# A nanobody interface on ribosomal protein uL18

An arginine in the last helix of bacterial uL18, a protein of the large ribosomal subunit, offers a binder both a long side chain to lie against and a backbone available for hydrogen bonding. Around it are two consecutive glycines, several hydrophobic residues and the end of the chain.

Target sequence: MKKKNIFGAKDRPRLSVYRSNGQIYAQIIDDVEGKTLASSSSLKIKSGKKSEKAKSAGIEIAKSAIAKKINTVVFDRGKFKYHGRVKALAEGAREGGLVF

Starting nanobody, 120 residues: QVQLQESGGGSVQAGGSLRLSCVASGSNLNPNMMDWYRQAPGKQRELVAGITRLKFTRYGDFVKGRFTISRDNAKNTVYLQMDSLKPEDTAVYYCAAKLNIGINDPEEYWGHGTQVTVSS

Predicted starting complex, target first:
């Protein structure tokens, strides 16, 4: 099956997720301009399980995006499976108002 | 499938107030984002206000503090309190709801609109 390249523009930017063993990161990217419009991570979240921190990072990037009138994005899980912390971040972003 | 029903429109004089309501109905409904848009004759539809399930809000620049959006998640209802109304606010006001169905497959639903007329 062909692998689709996920691309975001200003009207529907890309919500890109990166996960390490200890942390999870998210960015909202305009791929046309090569600009990061918003970002969040679990790095500064001090308490909770990794999944709870991931959800909080999702809520945080959504809040930032909504304040900038961005609410529709294309979700890009990259090479990571849609489960665990990646899923928790996505669920937080959706509760915070991002639509993908 | 989701249906949206606006109410509360009508005619008022400049400086007056109106409160719009939008009720969402359907199975397993909990829209991630609910917005009010408006469209005056000959103009493009524009965002008035929006509110998320967690009650993060956004407003169109022209609102300038005159309108307040709120949401009752239990009733699937969004409200728009419109104060200090001006003739320029005359338009059809539409409720919209956005839901996350799958991954990268969101759905958007619109009401039929309610007329707001502000006379000088």

Numbering is sequential along each chain, without an antibody scheme. Initially, the binder's CDR2 covers target Ile59, Lys63, Ile66 and the stretch from Glu95 to Gly97, while CDR3 meets the arginine, Arg94, along with target Val74, Phe75, Tyr82, Val99 and Phe100. All structures and effects on binding here are computed predictions, not measurements. Each trial edits the current lead, the best binder so far, and edits are carried forward only where stated.

## The CDR3 tip and CDR2 face

The first trial, G102W, is predicted to be strongly unfavorable for binding. Binder Gly102 in CDR3 hydrogen-bonds through its backbone to target Arg94, and with tryptophan there the nanobody cannot be placed reliably. The loop plausibly needs the small size or backbone freedom of glycine.

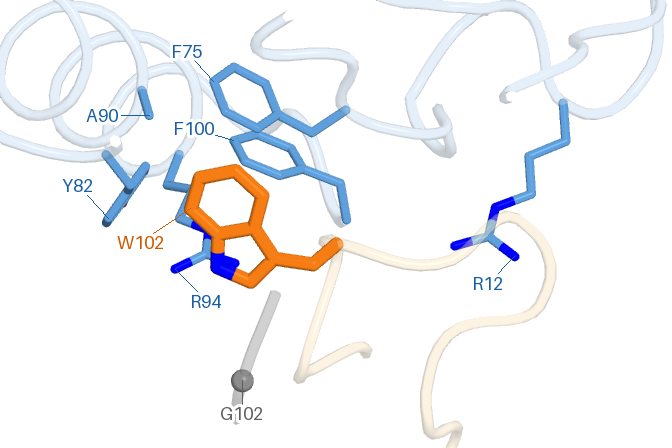
G102W overlaid on the earlier pose, with the old residue gray, the new one orange and target residues, including Phe75, Tyr82 and Arg94, blue. These views use one predicted model apiece and draw its polar contacts as dashes; the discussion ignores those that don't recur across predictions.

Consider T52I, R58K and D105M together: predicted affinity drops sharply. In the current lead, Thr52 rests on target Ile66, Gly96 and Gly97, Arg58 lies against target Ile66 and Asn71, and Asp105 only grazes target Phe100. The variant has no dependable pose. Crowding over the glycines is possible, but no single edit can be blamed.

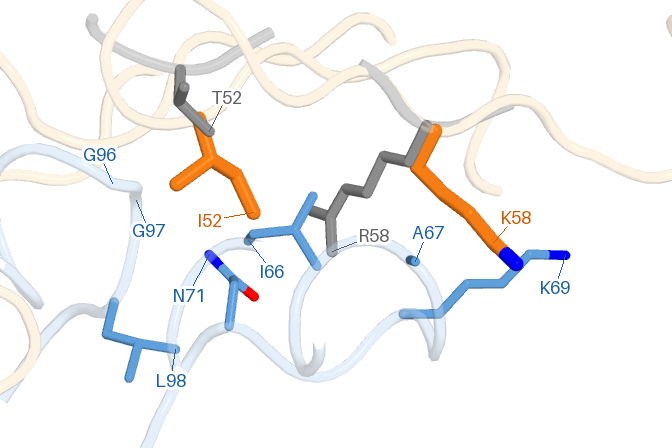
T52I and R58K overlaid on the earlier pose, near target Ile66, Asn71 and Gly96.

For L54V, I103V and P106E, binding is expected to fall. Valine at binder position 54 keeps target Glu95 but loses Ile59 and Gly96, while valine at 103 keeps target Phe75 but loses Tyr82. Binder Glu106 stays on target Val99 and adds a salt bridge to Arg12, which apparently does not offset the shorter hydrophobic side chains.

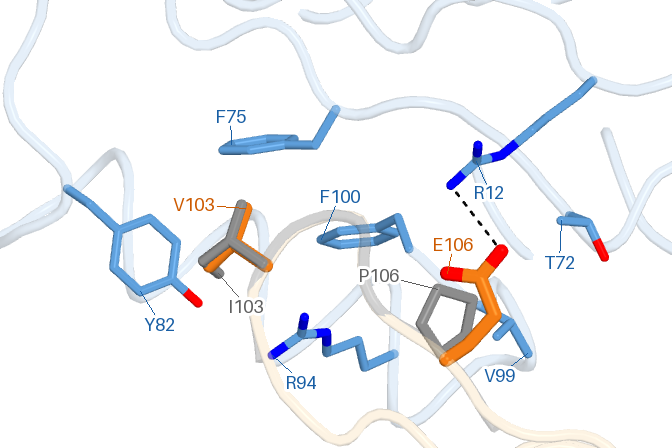
I103V and P106E beside target Arg12, Phe75, Tyr82 and Val99.

N104E pushes modelled binding steeply downward. Binder Asn104 lies against target Val74 and Phe75 and hydrogen-bonds to the backbone of the latter; the glutamate variant finds no convincing placement. Glutamate is longer, charged and unable to donate a side-chain hydrogen bond, so it probably suits this strand poorly.

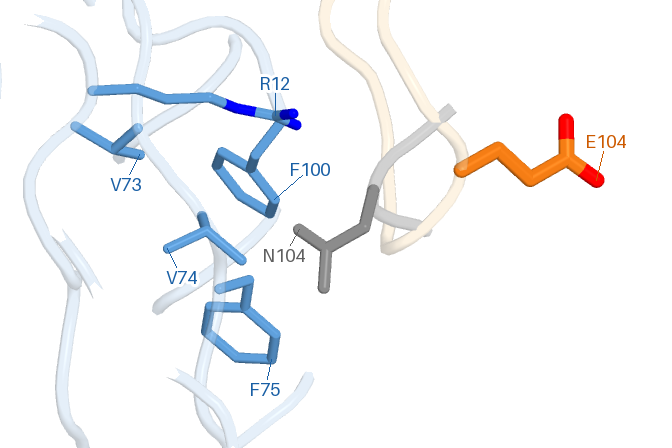
N104E overlaid on the earlier pose, near target Val74 and Phe75.

The variant with T52L, G102L and P106V is predicted to engage the target far less strongly than the current lead. The original residues touch the target's Ile66 and glycine pair, Arg94, and Val99, respectively, and no reliable complex emerges without them. Bulk at binder position 102 is again a suspect, though it is not isolated here.

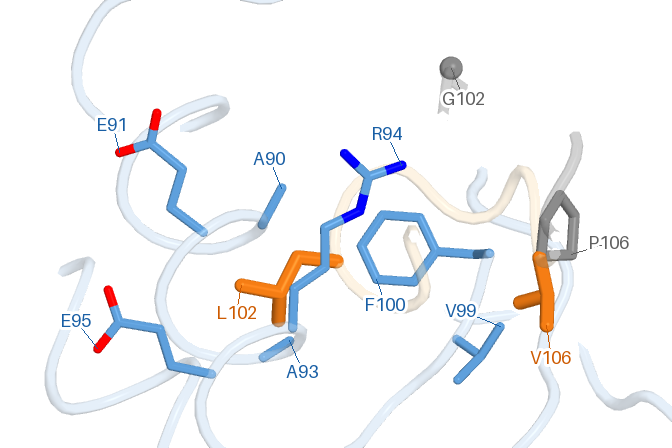
P106V and G102L overlaid on the earlier pose, near target Arg94, Val99 and Phe100.

## The target's C-terminus and glycine pair

The computed effect of N100M is favorable for binding. Binder Asn100 touches target Arg94 and Val99 and hydrogen-bonds to the backbone of Phe100. Methionine trades that bond for packing against all three, and its own backbone bonds to Arg94, suggesting that a flexible nonpolar chain fits here. Binder Thr52 also shifts from target Ile66 and the glycines to Glu95. This variant becomes the current lead.

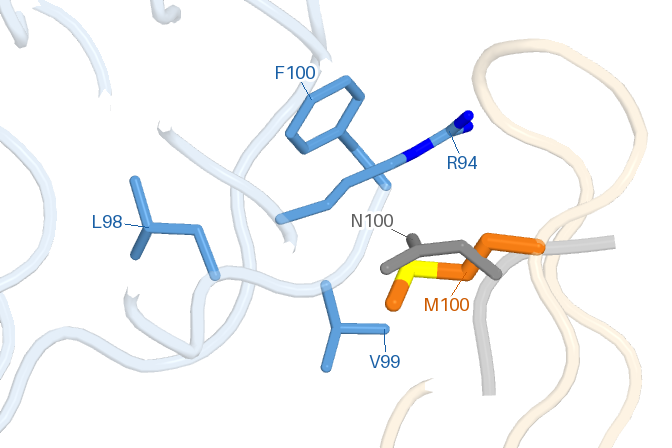
N100M beside target Arg94, Val99 and Phe100.

With T52S, D105N and P106Y, predicted affinity is raised, and all three edits are carried forward. Binder Ser52 bonds to the backbone of target Gly96, where threonine bonded to Glu95, perhaps because a smaller residue fits closer to the glycine. Binder Tyr106 keeps target Val99 and exchanges Phe100 for Thr72, while position 105 stays marginal. Binder Asn32 and Met33 gain target Arg94 and Ile66, respectively, although CDR3 loses backbone bonds to Arg94 and Phe100. The credit belongs to the combination.

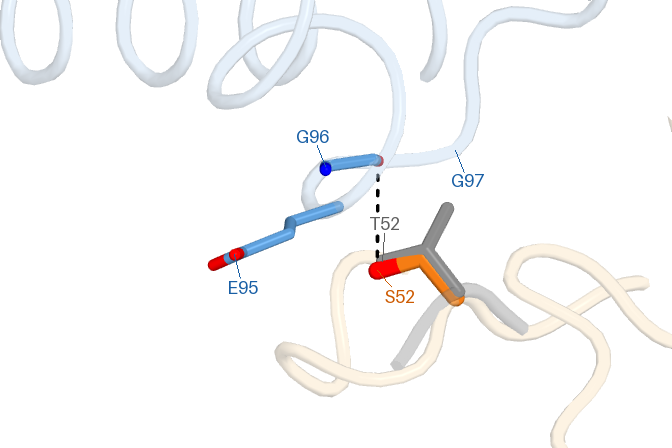
T52S beside target Glu95, Gly96 and Gly97, with the old binder overlaid on the new pose.

For S52Y, F56K and T57M, binding is expected to fall a long way. Binder Ser52 bonds to target Gly96, Phe56 spreads over target Ile59, Lys63, Ile66 and Gly96, and Thr57 is peripheral. The variant's position is unresolved. A ring crowding the glycine and a charge on a largely nonpolar patch are both plausible causes.

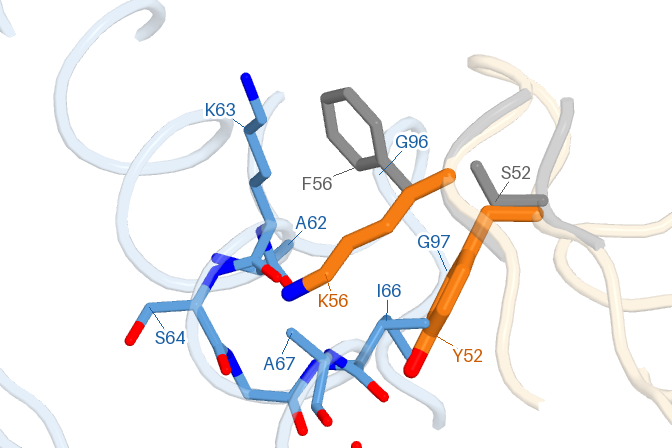
F56K and S52Y overlaid on the earlier pose, near target Lys63, Ile66 and Gly96.

## The Ile66 helix, its adjoining loop and the rim

R58V drives predicted binding sharply down. Binder Arg58 reaches across target Ile66 to Asn71, with which it forms a hydrogen bond, whereas the valine variant yields no trustworthy pose. A short, branched side chain probably cannot span the distance from helix to loop.

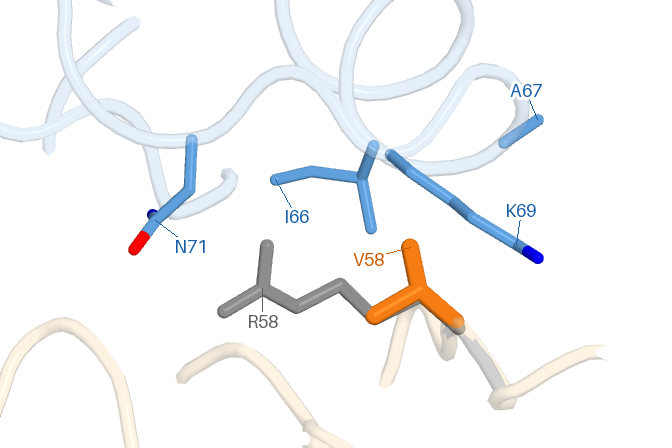
R58V overlaid on the earlier pose, near target Ile66, Lys69 and Asn71.

The N105P variant is modelled to bind about as strongly as the current lead and is not kept. Binder Asn105 only brushes target Phe100, and proline makes no lasting contact, which may explain the tolerance. New contacts from binder Lys98 to target Asn71 and binder Tyr106 to target Arg12 bring no evident net gain.

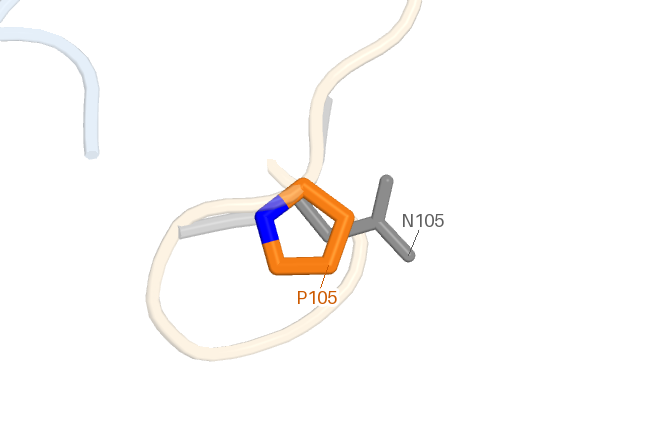
N105P, with no target residue close enough to be drawn.

Together, F56M, Y59M and K98S are computed to be highly unfavorable for binding. Binder Met56 retains target Lys63 and Gly96 but loses Ile59 and Ile66. The other edited positions keep their backbone bond to target Lys69 and contact with Val99, while binder Asn32 and Met33 lose target Arg94 and Ile66. The missing ring at position 56 is a likely, but unproven, cause.

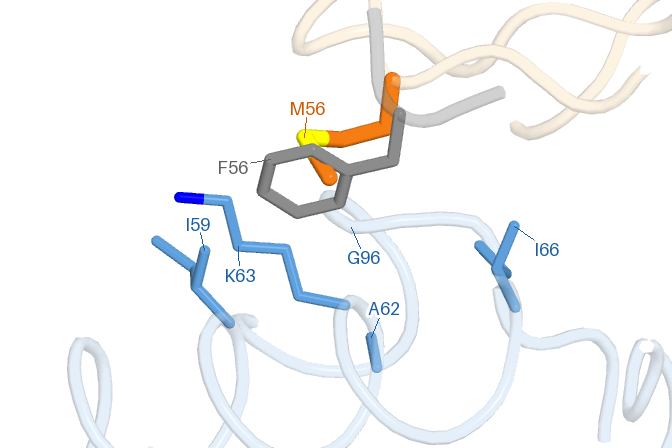
F56M beside target Ile59, Lys63, Ile66 and Gly96.

Consider D35V in CDR1: predicted affinity is greatly lowered. Binder Asp35 scarcely reaches target Asn71 and valine has no stable contact, so direct interactions explain little. Elsewhere, binder Met33 and Arg58 leave target Ile66, and Arg58 loses its bond to Asn71, while binder Arg53 and Leu54 gain interactions with target Glu95. The aspartate may help position its neighbors.

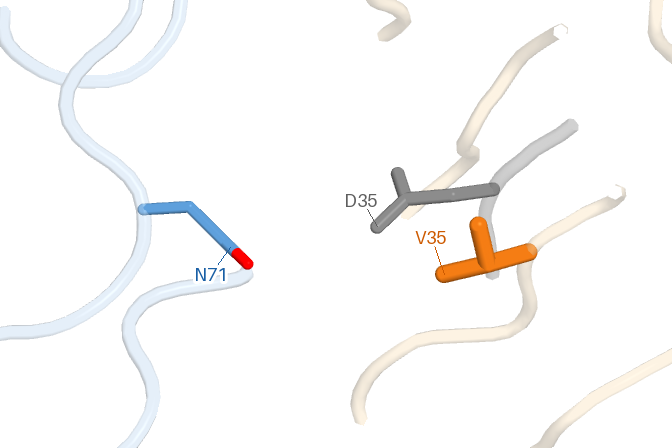
D35V beside target Asn71.

For N30P, R58M and M100N, binding is expected to rise, and this variant becomes the current lead. Binder Met58 gives up the hydrogen bond to target Asn71 but lies along Ile66, Lys69 and Asn71, suggesting that this position does not require a charge. Binder Asn100 regains its bond to the backbone of target Phe100, with packing reduced to Arg94. Position 30 has no consistent contact before or after. Since methionine at 100 helped on its own, the reversion cannot be assumed to contribute.

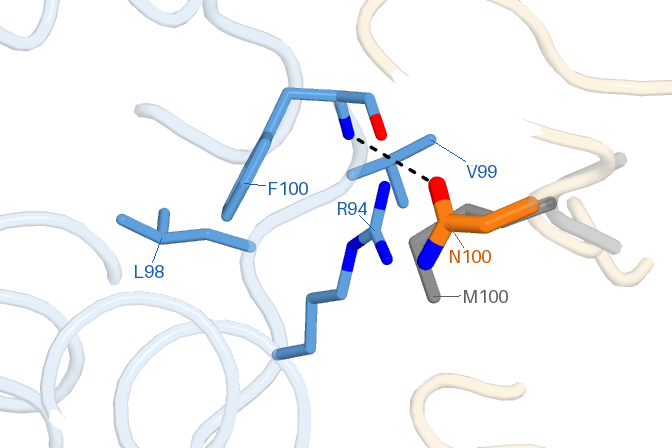
M100N beside target Arg94, Val99 and Phe100.

## Packing across the three CDRs

M33Y, M58D and Y106Q push computed binding far downward. In the current lead, Met33 covers target Ile66 and Gly97, Met58 also lies on Ile66, and Tyr106 meets target Thr72 and Val99. No credible pose remains. Added bulk at position 33 or greater polarity at the other two could each disturb this packing.

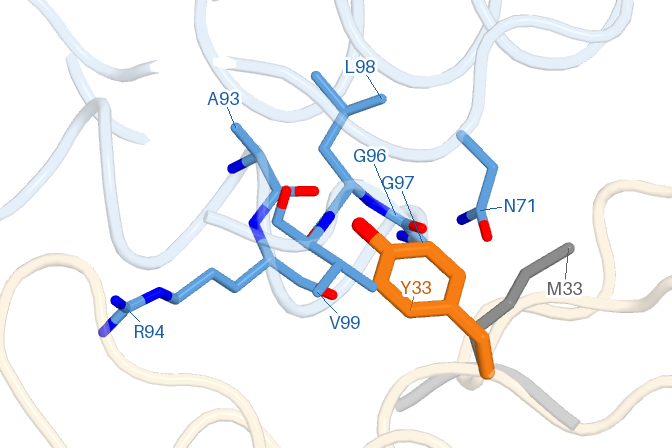
M33Y overlaid on the earlier pose, near target Asn71, Gly97 and Val99.

The I103L variant is predicted to engage the target about as strongly as the current lead, which is retained. Leucine preserves contact with target Phe75 and Tyr82 and adds Phe100, while binder Asn32 loses target Glu95. This aromatic patch seems to accept either shape of an equally large hydrophobic side chain.

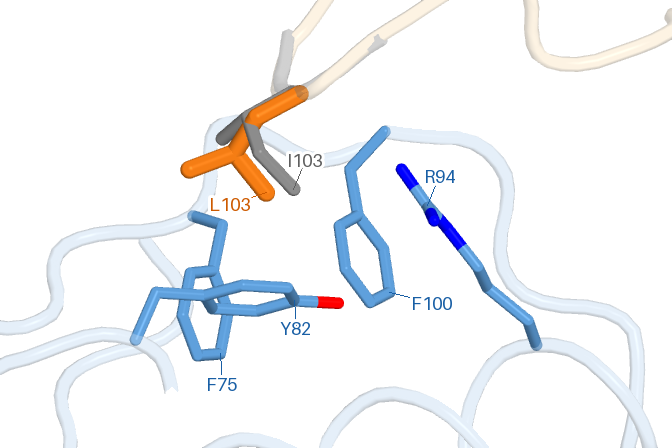
I103L beside target Phe75, Tyr82 and Phe100.

The modelled effect of F56L, G102T and I103V is unfavorable for binding. Binder Leu56 loses target Ile59 and Ile66, as methionine did, and binder Leu54 slips off target Gly96. Binder Thr102 keeps the backbone bond to target Arg94, and Val103 here reaches both target Phe75 and Tyr82. Thinner CDR2 packing is the most visible explanation, though the edits are not separated.

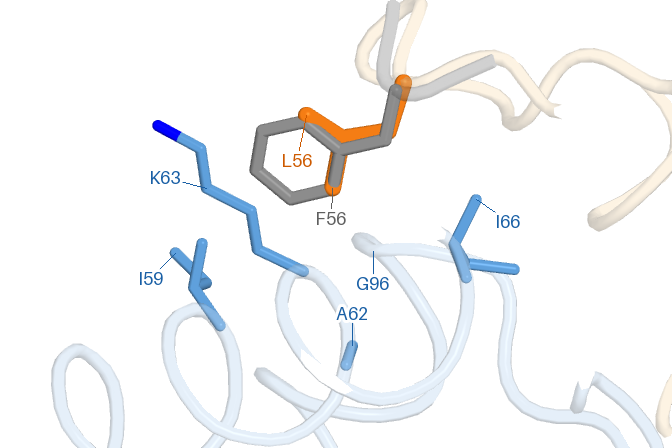
F56L beside target Ile59, Lys63, Ile66 and Gly96.

With N32Y, Y59A and K98G, predicted affinity is much lower. The nanobody adopts a different pose, in which Tyr32 only skims target Arg94 and Glu95, where asparagine lay closely. Binder Ala59 loses the backbone bond to target Lys69, and Gly98 loses lysine's bond to target Thr72 and contact with Val99. These losses may be either causes or consequences of the shift.

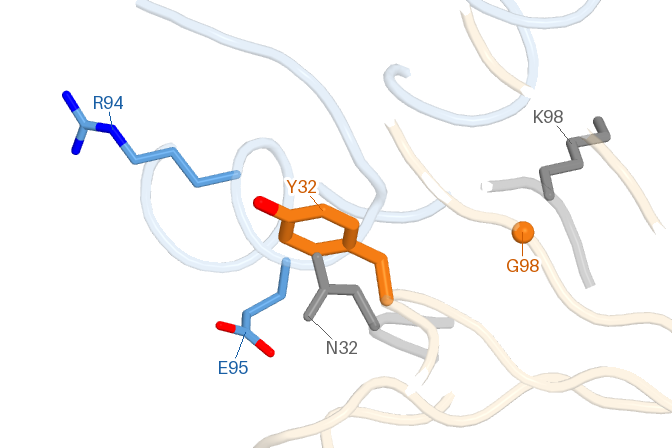
N32Y and K98G near target Arg94 and Glu95, with the old binder overlaid on the new pose.

For T57V, M58F and Y106D, binding is expected to fall steeply. Binder Thr57 hardly meets the target, but Met58 follows target Ile66, Lys69 and Asn71, and Tyr106 covers target Thr72 and Val99. The variant cannot be placed with confidence. A rigid ring may not follow methionine's path, and aspartate offers little packing surface.

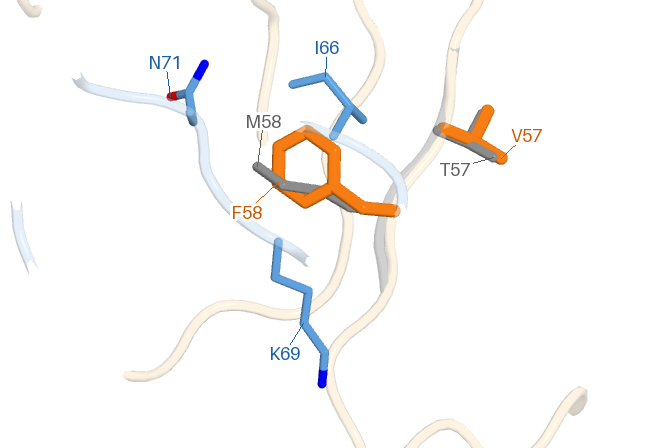
M58F and T57V overlaid on the earlier pose, near target Ile66, Lys69 and Asn71.

D35N, G102L and Y106R send predicted binding sharply downward. They replace binder residues that graze target Asn71, bond to Arg94 and cover Thr72 and Val99, respectively, and leave no reliable pose. Positions 35 and 102 are both sensitive to single edits, and the new arginine might be repelled by target Arg12, so the cause stays open.

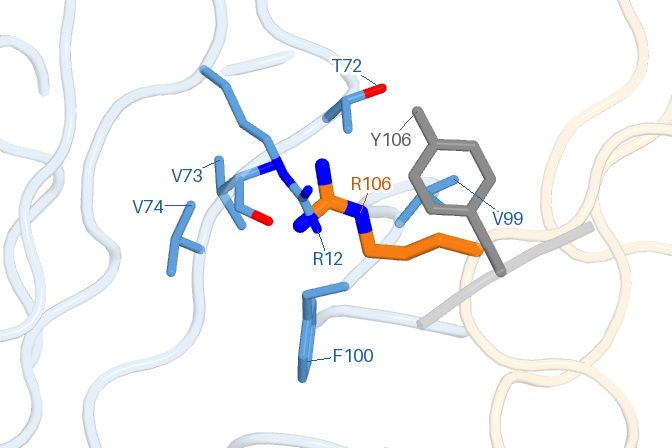
Y106R overlaid on the earlier pose, near target Arg12, Thr72 and Val99.

## The whole interface

The best design carries N30P, T52S, R58M, D105N and P106Y, with position 100 back at asparagine. It is predicted to bind far better than the starting nanobody, and its interface is modelled with confidence.

Final sequence: QVQLQESGGGSVQAGGSLRLSCVASGSNLPPNMMDWYRQAPGKQRELVAGISRLKFTMYGDFVKGRFTISRDNAKNTVYLQMDSLKPEDTAVYYCAAKLNIGINNYEEYWGHGTQVTVSS

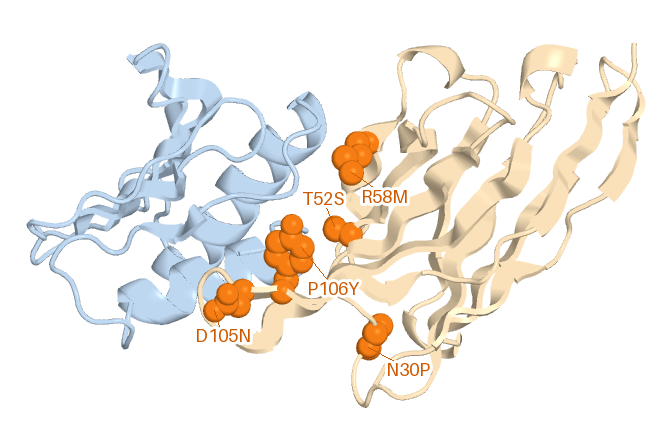
The final complex, with the target pale blue, the binder pale orange and side chains that differ from the start as orange spheres.

On the target's Ile66 helix, the predictions favor broad hydrophobic cover from binder Met33, Leu54, Phe56 and a long, flexible residue such as methionine at 58. They favor a small hydroxyl-bearing residue at binder position 52, against target Gly96. Around this core, binder Arg53 pairs with target Glu95, and binder Asp61 and the Tyr59 backbone hold target Lys69.

In CDR3, they favor glycine at 102 beside target Arg94, isoleucine or leucine at 103 against target Phe75 and Tyr82, and asparagine at 104 to bond with the Phe75 backbone. Binder Lys98 and Tyr106 cover target Thr72 and Val99. Position 100 accommodates asparagine or methionine, and 105 is tolerant.

The clearest edits to avoid, each seen alone, are tryptophan at 102, glutamate at 104, and valine at 58 or 35, even though Asp35 makes almost no direct contact. Combined edits also argue, less firmly, against enlarging residue 52 or removing the ring at 56.